# Redesigning a nanobody against a MazG-like domain

The starting design is a 115-residue nanobody that lies against the helices and neighbouring loops of its target, an NTP pyrophosphohydrolase MazG putative catalytic core domain-containing protein. All structures and binding outcomes here are computed, not measured.

Target: MKEFDKNYKLLDEMYQDDYYPAFLVDKVKDELQKVIDLLESGETDIEVVQETLDEAVCGINDLQEEFDENDSEIETVARECIAANVAYILEWFNIPIDTEEAIRERDW

Starting design: QVQLQESGGGLVQAGGSLRLSCAVSGITVSDAYMYWYRQAPGKQRELVAIIFRNGQTYYADSAKGRFTISRDNTKNTVYLQMDNLKPEDTAVYYCNALHLFSTYWGQGTQVTVSS

Predicted starting complex, target first:
Amino acid sequence: MKEFDKNYKLLDEMYQDDYYPAFLVDKVKDELQKVIDLLESGETDIEVVQETLDEAVCGINDLQEEFDENDSEIETVARECIAANVAYILEWFNIPIDTEEAIRERDW
Amino acid sequence: QVQLQESGGGLVQAGGSLRLSCAVSGITVSDAYMYWYRQAPGKQRELVAIIFRNGQTYYADSAKGRFTISRDNTKNTVYLQMDNLKPEDTAVYYCNALHLFSTYWGQGTQVTVSS
Repeated sequence: MKEFDKNYKLLDEMYQDDYYPAFLVDKVKDELQKVIDLLESGETDIEVVQETLDEAVCGINDLQEEFDENDSEIETVARECIAANVAYILEWFNIPIDTEEAIRERDW
Repeated sequence: QVQLQESGGGLVQAGGSLRLSCAVSGITVSDAYMYWYRQAPGKQRELVAIIFRNGQTYYADSAKGRFTISRDNTKNTVYLQMDNLKPEDTAVYYCNALHLFSTYWGQGTQVTVSS
């Protein structure tokens, strides 16, 4: 079983930008961490990994209202940042799911 | 049509240097996340370096202090300067981009480091 890159700072672009409240970026990170936890457990079944990705992405969808309530938004910069983090996670674990498909449940 | 084309690989003696180039067309390199990966025979592909859209860089532990990723926006090209090369650096090196939600890979360039 492979551990995720401990030096990779998840969502660093969002953390570095005052536009995104850190406590909300933490919640986005928690959703991505669910995918990482599954993959660190050794799961390689593409259907199971995709289901977990769908759940994580739906969790991020649900955060959009909280961002809005805090004068923020999951907009183009944030969308691309999240996609890049998903792509890196999948590549790190050698999961052959295309990034567009991995985040297919997004409404952002 | 997005295309990534690596060049600059070859045979080099341990302790030597190489500079890899990734010529990009179809997207602007400063609008994308640009990566170098490598894959040695019988091993999984592994990250070497990232250059982010804002120019910040990230390096795998195996590359820190020896390799430098950079880009030239006027040539739309990403580079990997590899110094103090070791036999364990022998691999096919791949350029990779994420632009919007799409991932693109180059064909790879072989780097062989002899002792």

Numbering runs sequentially along each chain, without an antibody scheme.

In the binder's CDR1, Tyr33 hydrogen-bonds to target Glu13. In CDR2, Arg53 forms salt bridges with target Glu13 and Glu80, while Ile50 and Tyr58 meet target Tyr8. CDR3 sets Leu98 against target Ala84 and Ala87, with binder Phe101 nearby. The framework joins in too, pairing Arg45 with target Glu91 and Leu47 with target Tyr88.

## Q56E and F101L

Should this design bind worse than the starting one?

Result: No, it is predicted to bind better, and it becomes the working design.

In CDR3, Leu101 keeps the phenylalanine's contacts with target Arg79 and Ile103 but gives up Ala83 and Arg106. In CDR2, Gln56 only grazes target Asp12, and Glu56 puts a like charge beside it. These contacts don't explain the gain.

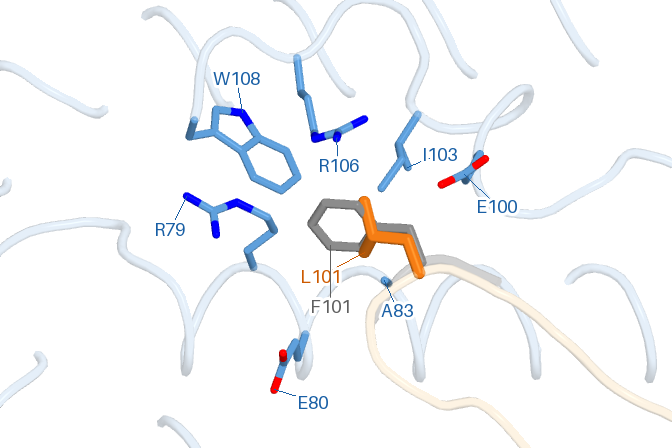
F101L, with the old side chain gray, the new one orange, and target residues including Arg79, Ile103 and Arg106 blue. In every panel, a dashed line is a polar contact in that particular model; the discussion ignores those that don't recur across predictions.

## Y58Q and L98F

How do these substitutions affect predicted binding?

Result: Favourably. Modelled binding improves, and both carry forward.

Leu98 touches only target Ala84 in the working design, whereas Phe98 also covers Ala83, Ala87 and Thr99. Small alanines plausibly leave room for a broad ring against the helix. In CDR2, Gln58 loses the tyrosine's hydrogen bonds to target Asp5 and the Tyr8 backbone. Phe98 therefore looks the likelier contributor, though neither substitution is tested alone.

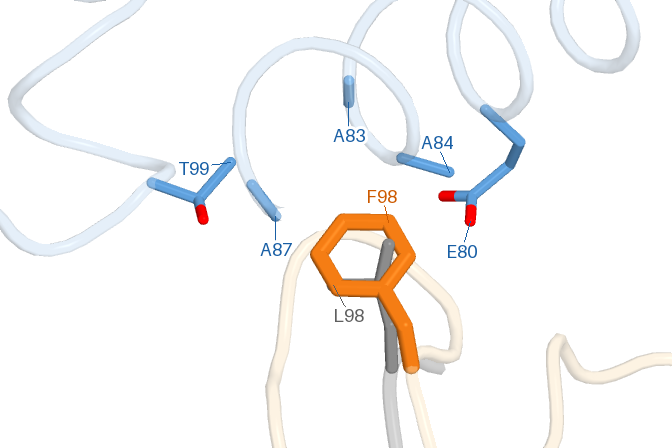
L98F beside target Ala83, Ala84, Ala87 and Thr99.

## Y33R and R53Y

True or false: this pair weakens predicted binding.

Result: True, it is predicted to be far weaker, so the working design stays.

Arg33 takes over the salt bridge to target Glu13, while Tyr53 merely rests against Glu13 and Val77. The old residues' hydrogen bonds to the target backbone, Tyr33 to Cys81 and Arg53 to Val77, disappear. Moving the charge apparently cannot replace that geometry.

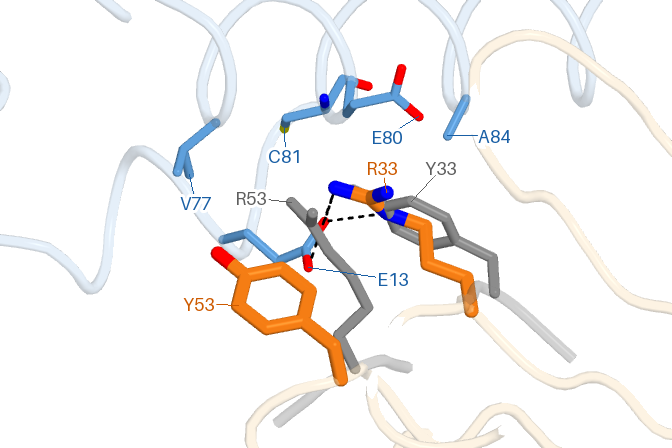
Y33R and R53Y with target Glu13, Val77, Glu80 and Cys81.

## Y35R and F52L

Would you keep this design or drop it?

Result: Drop it; computed binding suffers badly.

Tyr35 in CDR1 leans on target Tyr88, which Arg35 hardly reaches. In CDR2, Phe52 meets target Tyr8, while Leu52 contacts Asp12 instead. Binder Arg45 also loses its salt bridge to target Glu91. The lost aromatic packing is a plausible part of the cost.

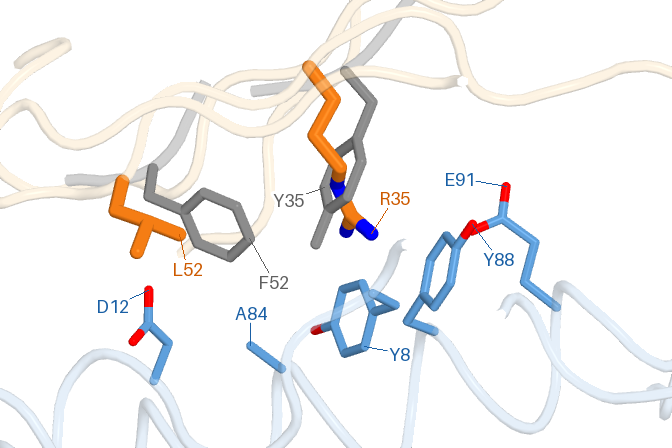
Y35R and F52L with target Tyr8, Asp12, Tyr88 and Glu91.

## F98L and L101F

Does this design retain less predicted affinity than the working design?

Result: Yes, much less in the model, and it is set aside.

Both CDR3 positions return to their starting residues. Leu98 loses the ring's contacts with target Ala83 and Thr99. Phe101 touches more of the target than leucine does, but the backbone hydrogen bonds from binder positions 100 and 101 to target Glu80 vanish. The ring seems more useful at 98.

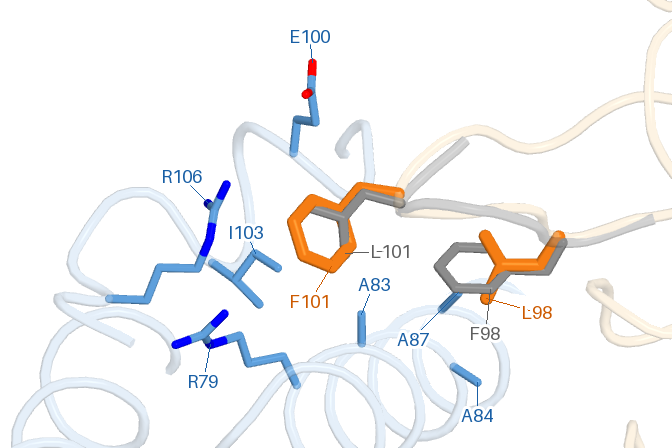
F98L and L101F with target Ala83, Ala84, Ala87 and Ile103.

## Y33F and Y59V

Is predicted binding better after these substitutions, or not?

Result: Not better. It is predicted to be far worse, and neither is kept.

Phe33 preserves the packing on target Glu13, Glu80 and Ala84 but, lacking a hydroxyl, loses the hydrogen bonds to Glu13 and the Cys81 backbone. That may explain the fall, although Val59 in CDR2 also gives up the tyrosine's faint contact with target Asn7.

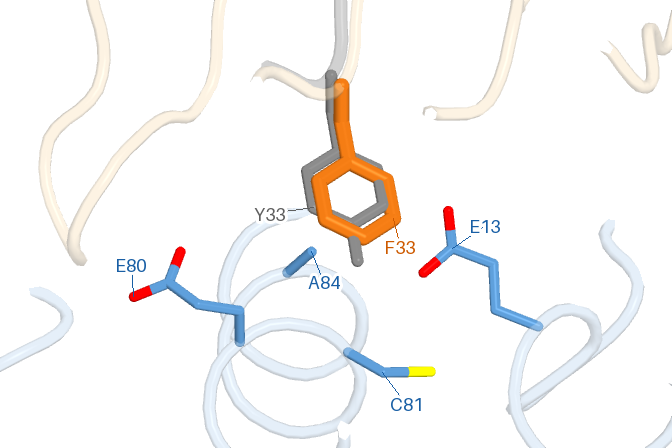
Y33F beside target Glu13, Glu80, Cys81 and Ala84.

## E56N and L101F

Should we expect worse binding than with the working design?

Result: No, the prediction is about the same, and the working design stands.

Asn56 replaces the like-charge pairing with target Asp12 by a hydrogen bond, but loses the bond to target Gln16. Phe101 again trades a backbone hydrogen bond to target Glu80 for wider packing. Gains and losses may cancel, which hints that F98L drives the earlier fall.

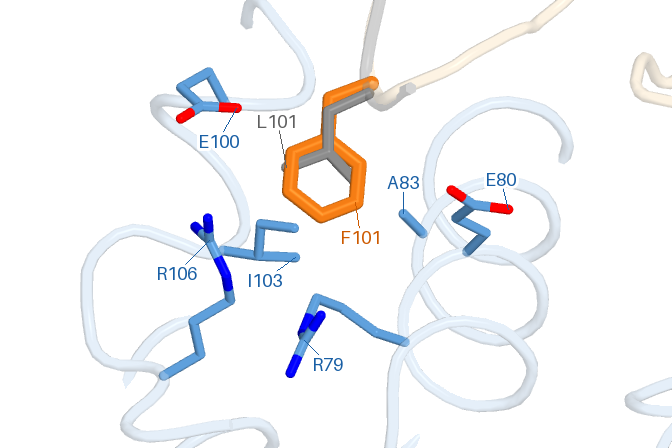
L101F among target Arg79, Glu80, Ile103 and Arg106.

## Y33R and R53S

What is the modelled effect of this pair?

Result: Strongly unfavourable for predicted binding, so it is discarded.

Arg33 pairs with target Glu13 but lacks the tyrosine's bond to the Cys81 backbone. Ser53 seems too short to replace arginine, losing both the salt bridge to target Glu13 and the bond to the Val77 backbone.

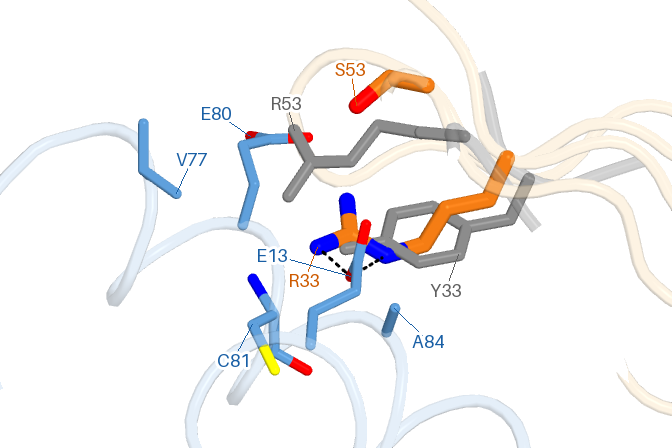
Y33R and R53S with target Glu13, Val77 and Cys81.

## Y33R and N54S

True or false: these substitutions make a weaker predicted binder.

Result: True, computed binding drops sharply, and neither carries forward.

Binder Arg53 stays this time. Arg33 bridges to target Glu13 but loses the tyrosine's contacts with Glu80 and Cys81, while Ser54 in CDR2 drops the asparagine's hydrogen bond to target Gln16. Extra positive charge appears insufficient, even on this acidic patch.

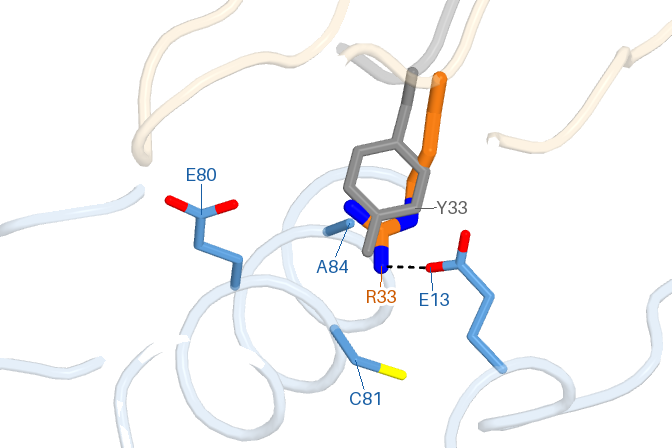
Y33R beside target Glu13, Glu80, Cys81 and Ala84.

## Y33P and F98R

Is this a design to keep or to drop?

Result: Drop it; expected binding is far worse.

The binder cannot be placed reliably, so its new contacts are unknown. Proline cannot supply Tyr33's hydrogen bonds, and arginine probably suits the target alanines under binder Phe98 poorly.

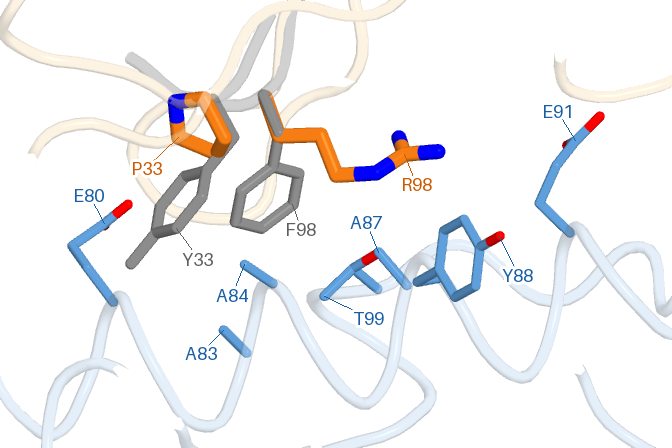
Y33P and F98R laid onto the earlier design's pose, near target Ala83, Ala84 and Ala87.

## E56Q and Q58N

Does this design hold less computed affinity than the working design?

Result: Yes, it is predicted to hold less, and it is left behind.

Gln56 removes the like charge near target Asp12, and Asn58 turns a glancing contact into a hydrogen bond with the target's Asn7 backbone. However, binder positions 54 and 56 both lose their bonds to target Gln16, which may outweigh those gains.

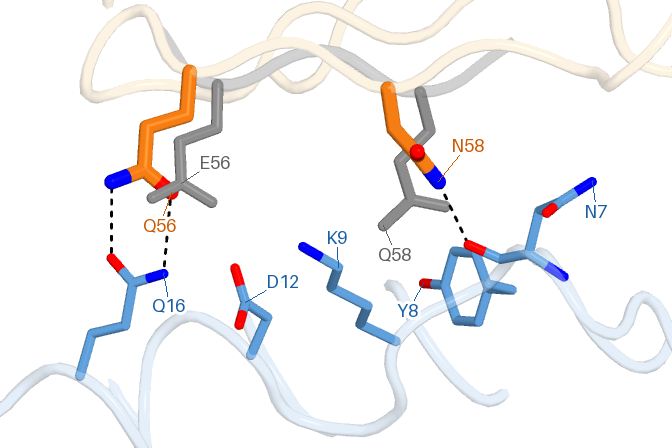
E56Q and Q58N with target Asn7, Asp12 and Gln16.

## L100H and L101Q

Is modelled binding better with this pair, or not?

Result: It is predicted to be much worse, so both leucines stay.

These CDR3 leucines bond to target Glu80 through their backbones, and Leu101 also rests on target Ile103. Polar replacements might unsettle the loop, but the modelled complex is too uncertain to tell.

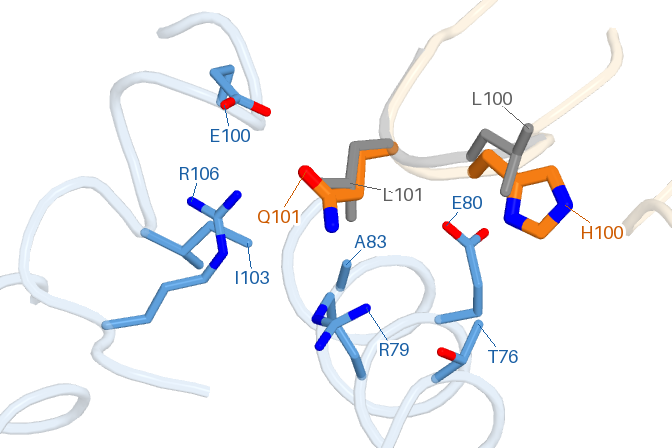
L100H and L101Q overlaid on the earlier design's pose, near target Arg79, Glu80 and Ile103.

## I50W and L101S

Should this design bind worse than the working design?

Result: Yes, far worse by prediction, and it is not kept.

Ile50 in CDR2 sits against target Tyr8 and Tyr88, where tryptophan may be too bulky. Serine at 101 would offer little to target Ile103, the leucine's partner. No dependable binding arrangement emerges to check either idea.

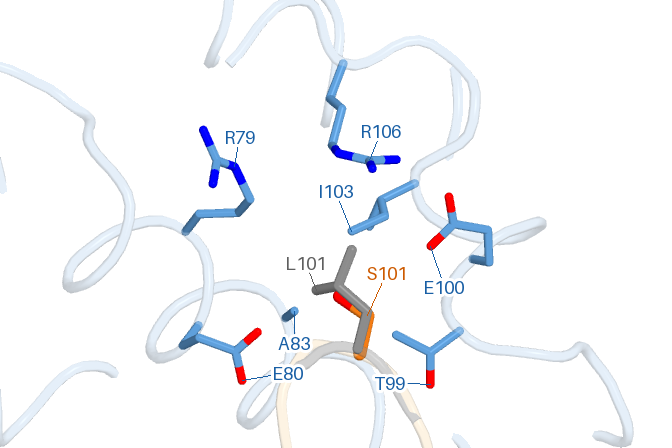
L101S placed on the earlier design's pose, near target Arg79, Glu80 and Ile103.

## Y33N and F98W

How would you characterise the effect of these substitutions?

Result: Very unfavourable. Predicted binding falls steeply, and the working design remains.

Asn33 removes the ring that lies on target Glu13, Glu80 and Ala84, and Trp98 may outgrow the patch that phenylalanine covers. Both explanations are tentative, because the binder's placement is unresolved.

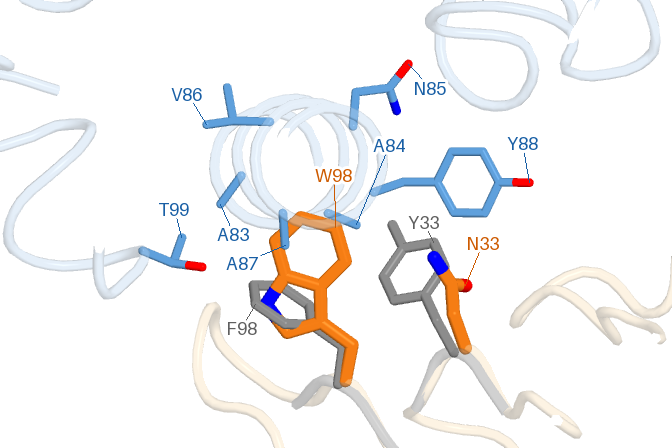
Y33N and F98W superimposed on the earlier design's pose, near target Ala84, Ala87 and Thr99.

## Y35S and Y59F

True or false: this pair lowers expected affinity.

Result: True, predicted binding weakens, and both tyrosines stay.

Ser35 loses the tyrosine's packing against target Tyr88, while Phe59 brushes target Asn7 much as Tyr59 does. The contacts point toward position 35, consistent with the Y35R design, without isolating it.

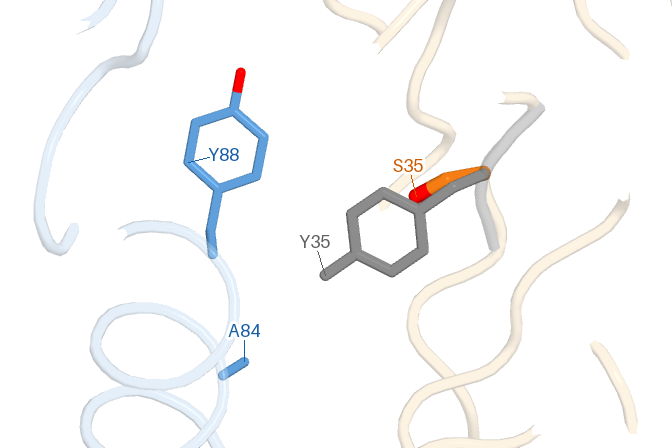
Y35S beside target Ala84 and Tyr88.

## F52W and L100D

Would you keep these substitutions or drop them?

Result: Keep them; predicted binding improves, and this becomes the working design.

Trp52 maintains the phenylalanine's contact with target Tyr8 using a larger ring. Asp100 retains the leucine's backbone bond to target Glu80, despite bringing a like charge close. Elsewhere, binder Gln58 gains a hydrogen bond to target Asp5 and packing on Asn7. A better fit along that target loop may account for the gain.

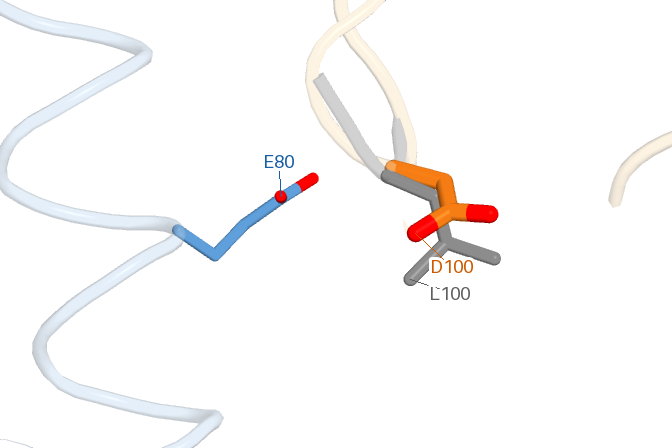
L100D beside target Glu80.

## E56P and Y59K

Does this design retain less modelled affinity than the working design?

Result: Yes, it is predicted to retain less, so neither substitution is adopted.

Pro56 removes the like charge near target Asp12 but makes no lasting contact, and Lys59, like the tyrosine, only skims target Asn7. The contacts don't explain the loss, though proline might strain CDR2.

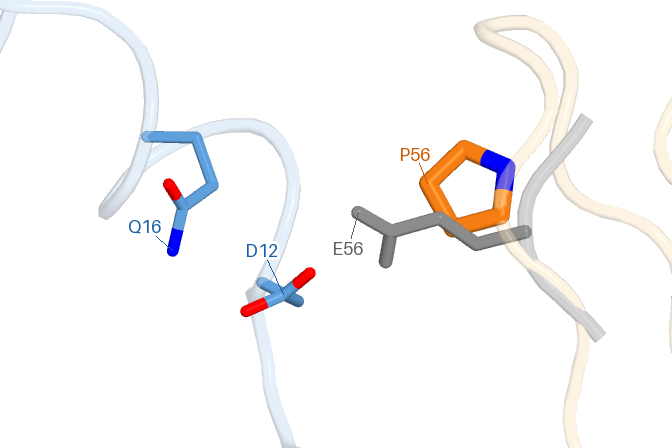
E56P near target Asp12 and Gln16.

## The resulting design

The best design overall carries F52W, Q56E, Y58Q, L98F, L100D and F101L. It is predicted to bind far better than the start, with a confidently modelled interface.

Final design: QVQLQESGGGLVQAGGSLRLSCAVSGITVSDAYMYWYRQAPGKQRELVAIIWRNGETQYADSAKGRFTISRDNTKNTVYLQMDNLKPEDTAVYYCNAFHDLSTYWGQGTQVTVSS

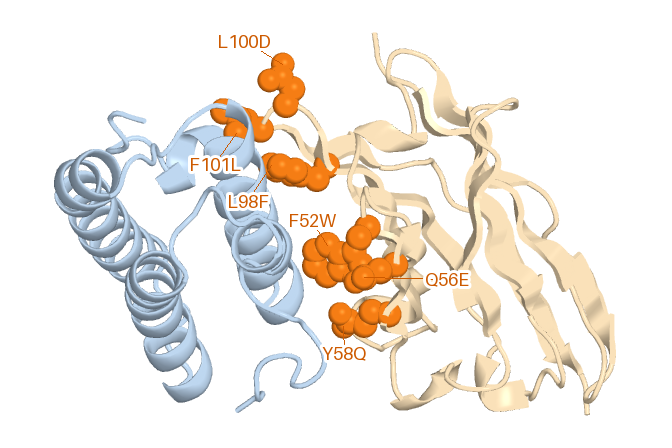
The whole final complex, with the target pale blue, the binder pale orange and the side chains that differ from the start as orange spheres.

## What this target wants

Because substitutions come in pairs, preferences at single positions are inferences. The predictions favor a binder with phenylalanine at 98 over target Ala83, Ala84 and Ala87, and with a hydroxyl-bearing Tyr33 and a positive Arg53 at target Glu13. Around target Tyr8 and Tyr88, they favor aromatic rings at binder positions 35 and 52 and a compact hydrophobic residue at 50.

Supporting contacts include binder Asn54 with target Gln16, framework Arg45 with target Glu91, and the CDR3 backbone with target Glu80. Binder position 101 does best with a hydrophobic side chain such as leucine.

The predictions argue against replacing binder Tyr33 or Tyr35, crowding position 50, or making 98 or 101 polar. Every design that alters binder Tyr59 also fares worse, despite its faint contact. Charge alone is a poor guide: designs with Arg33 lose predicted affinity beside an acidic patch, while the best one carries Glu56 and Asp100 next to target acids.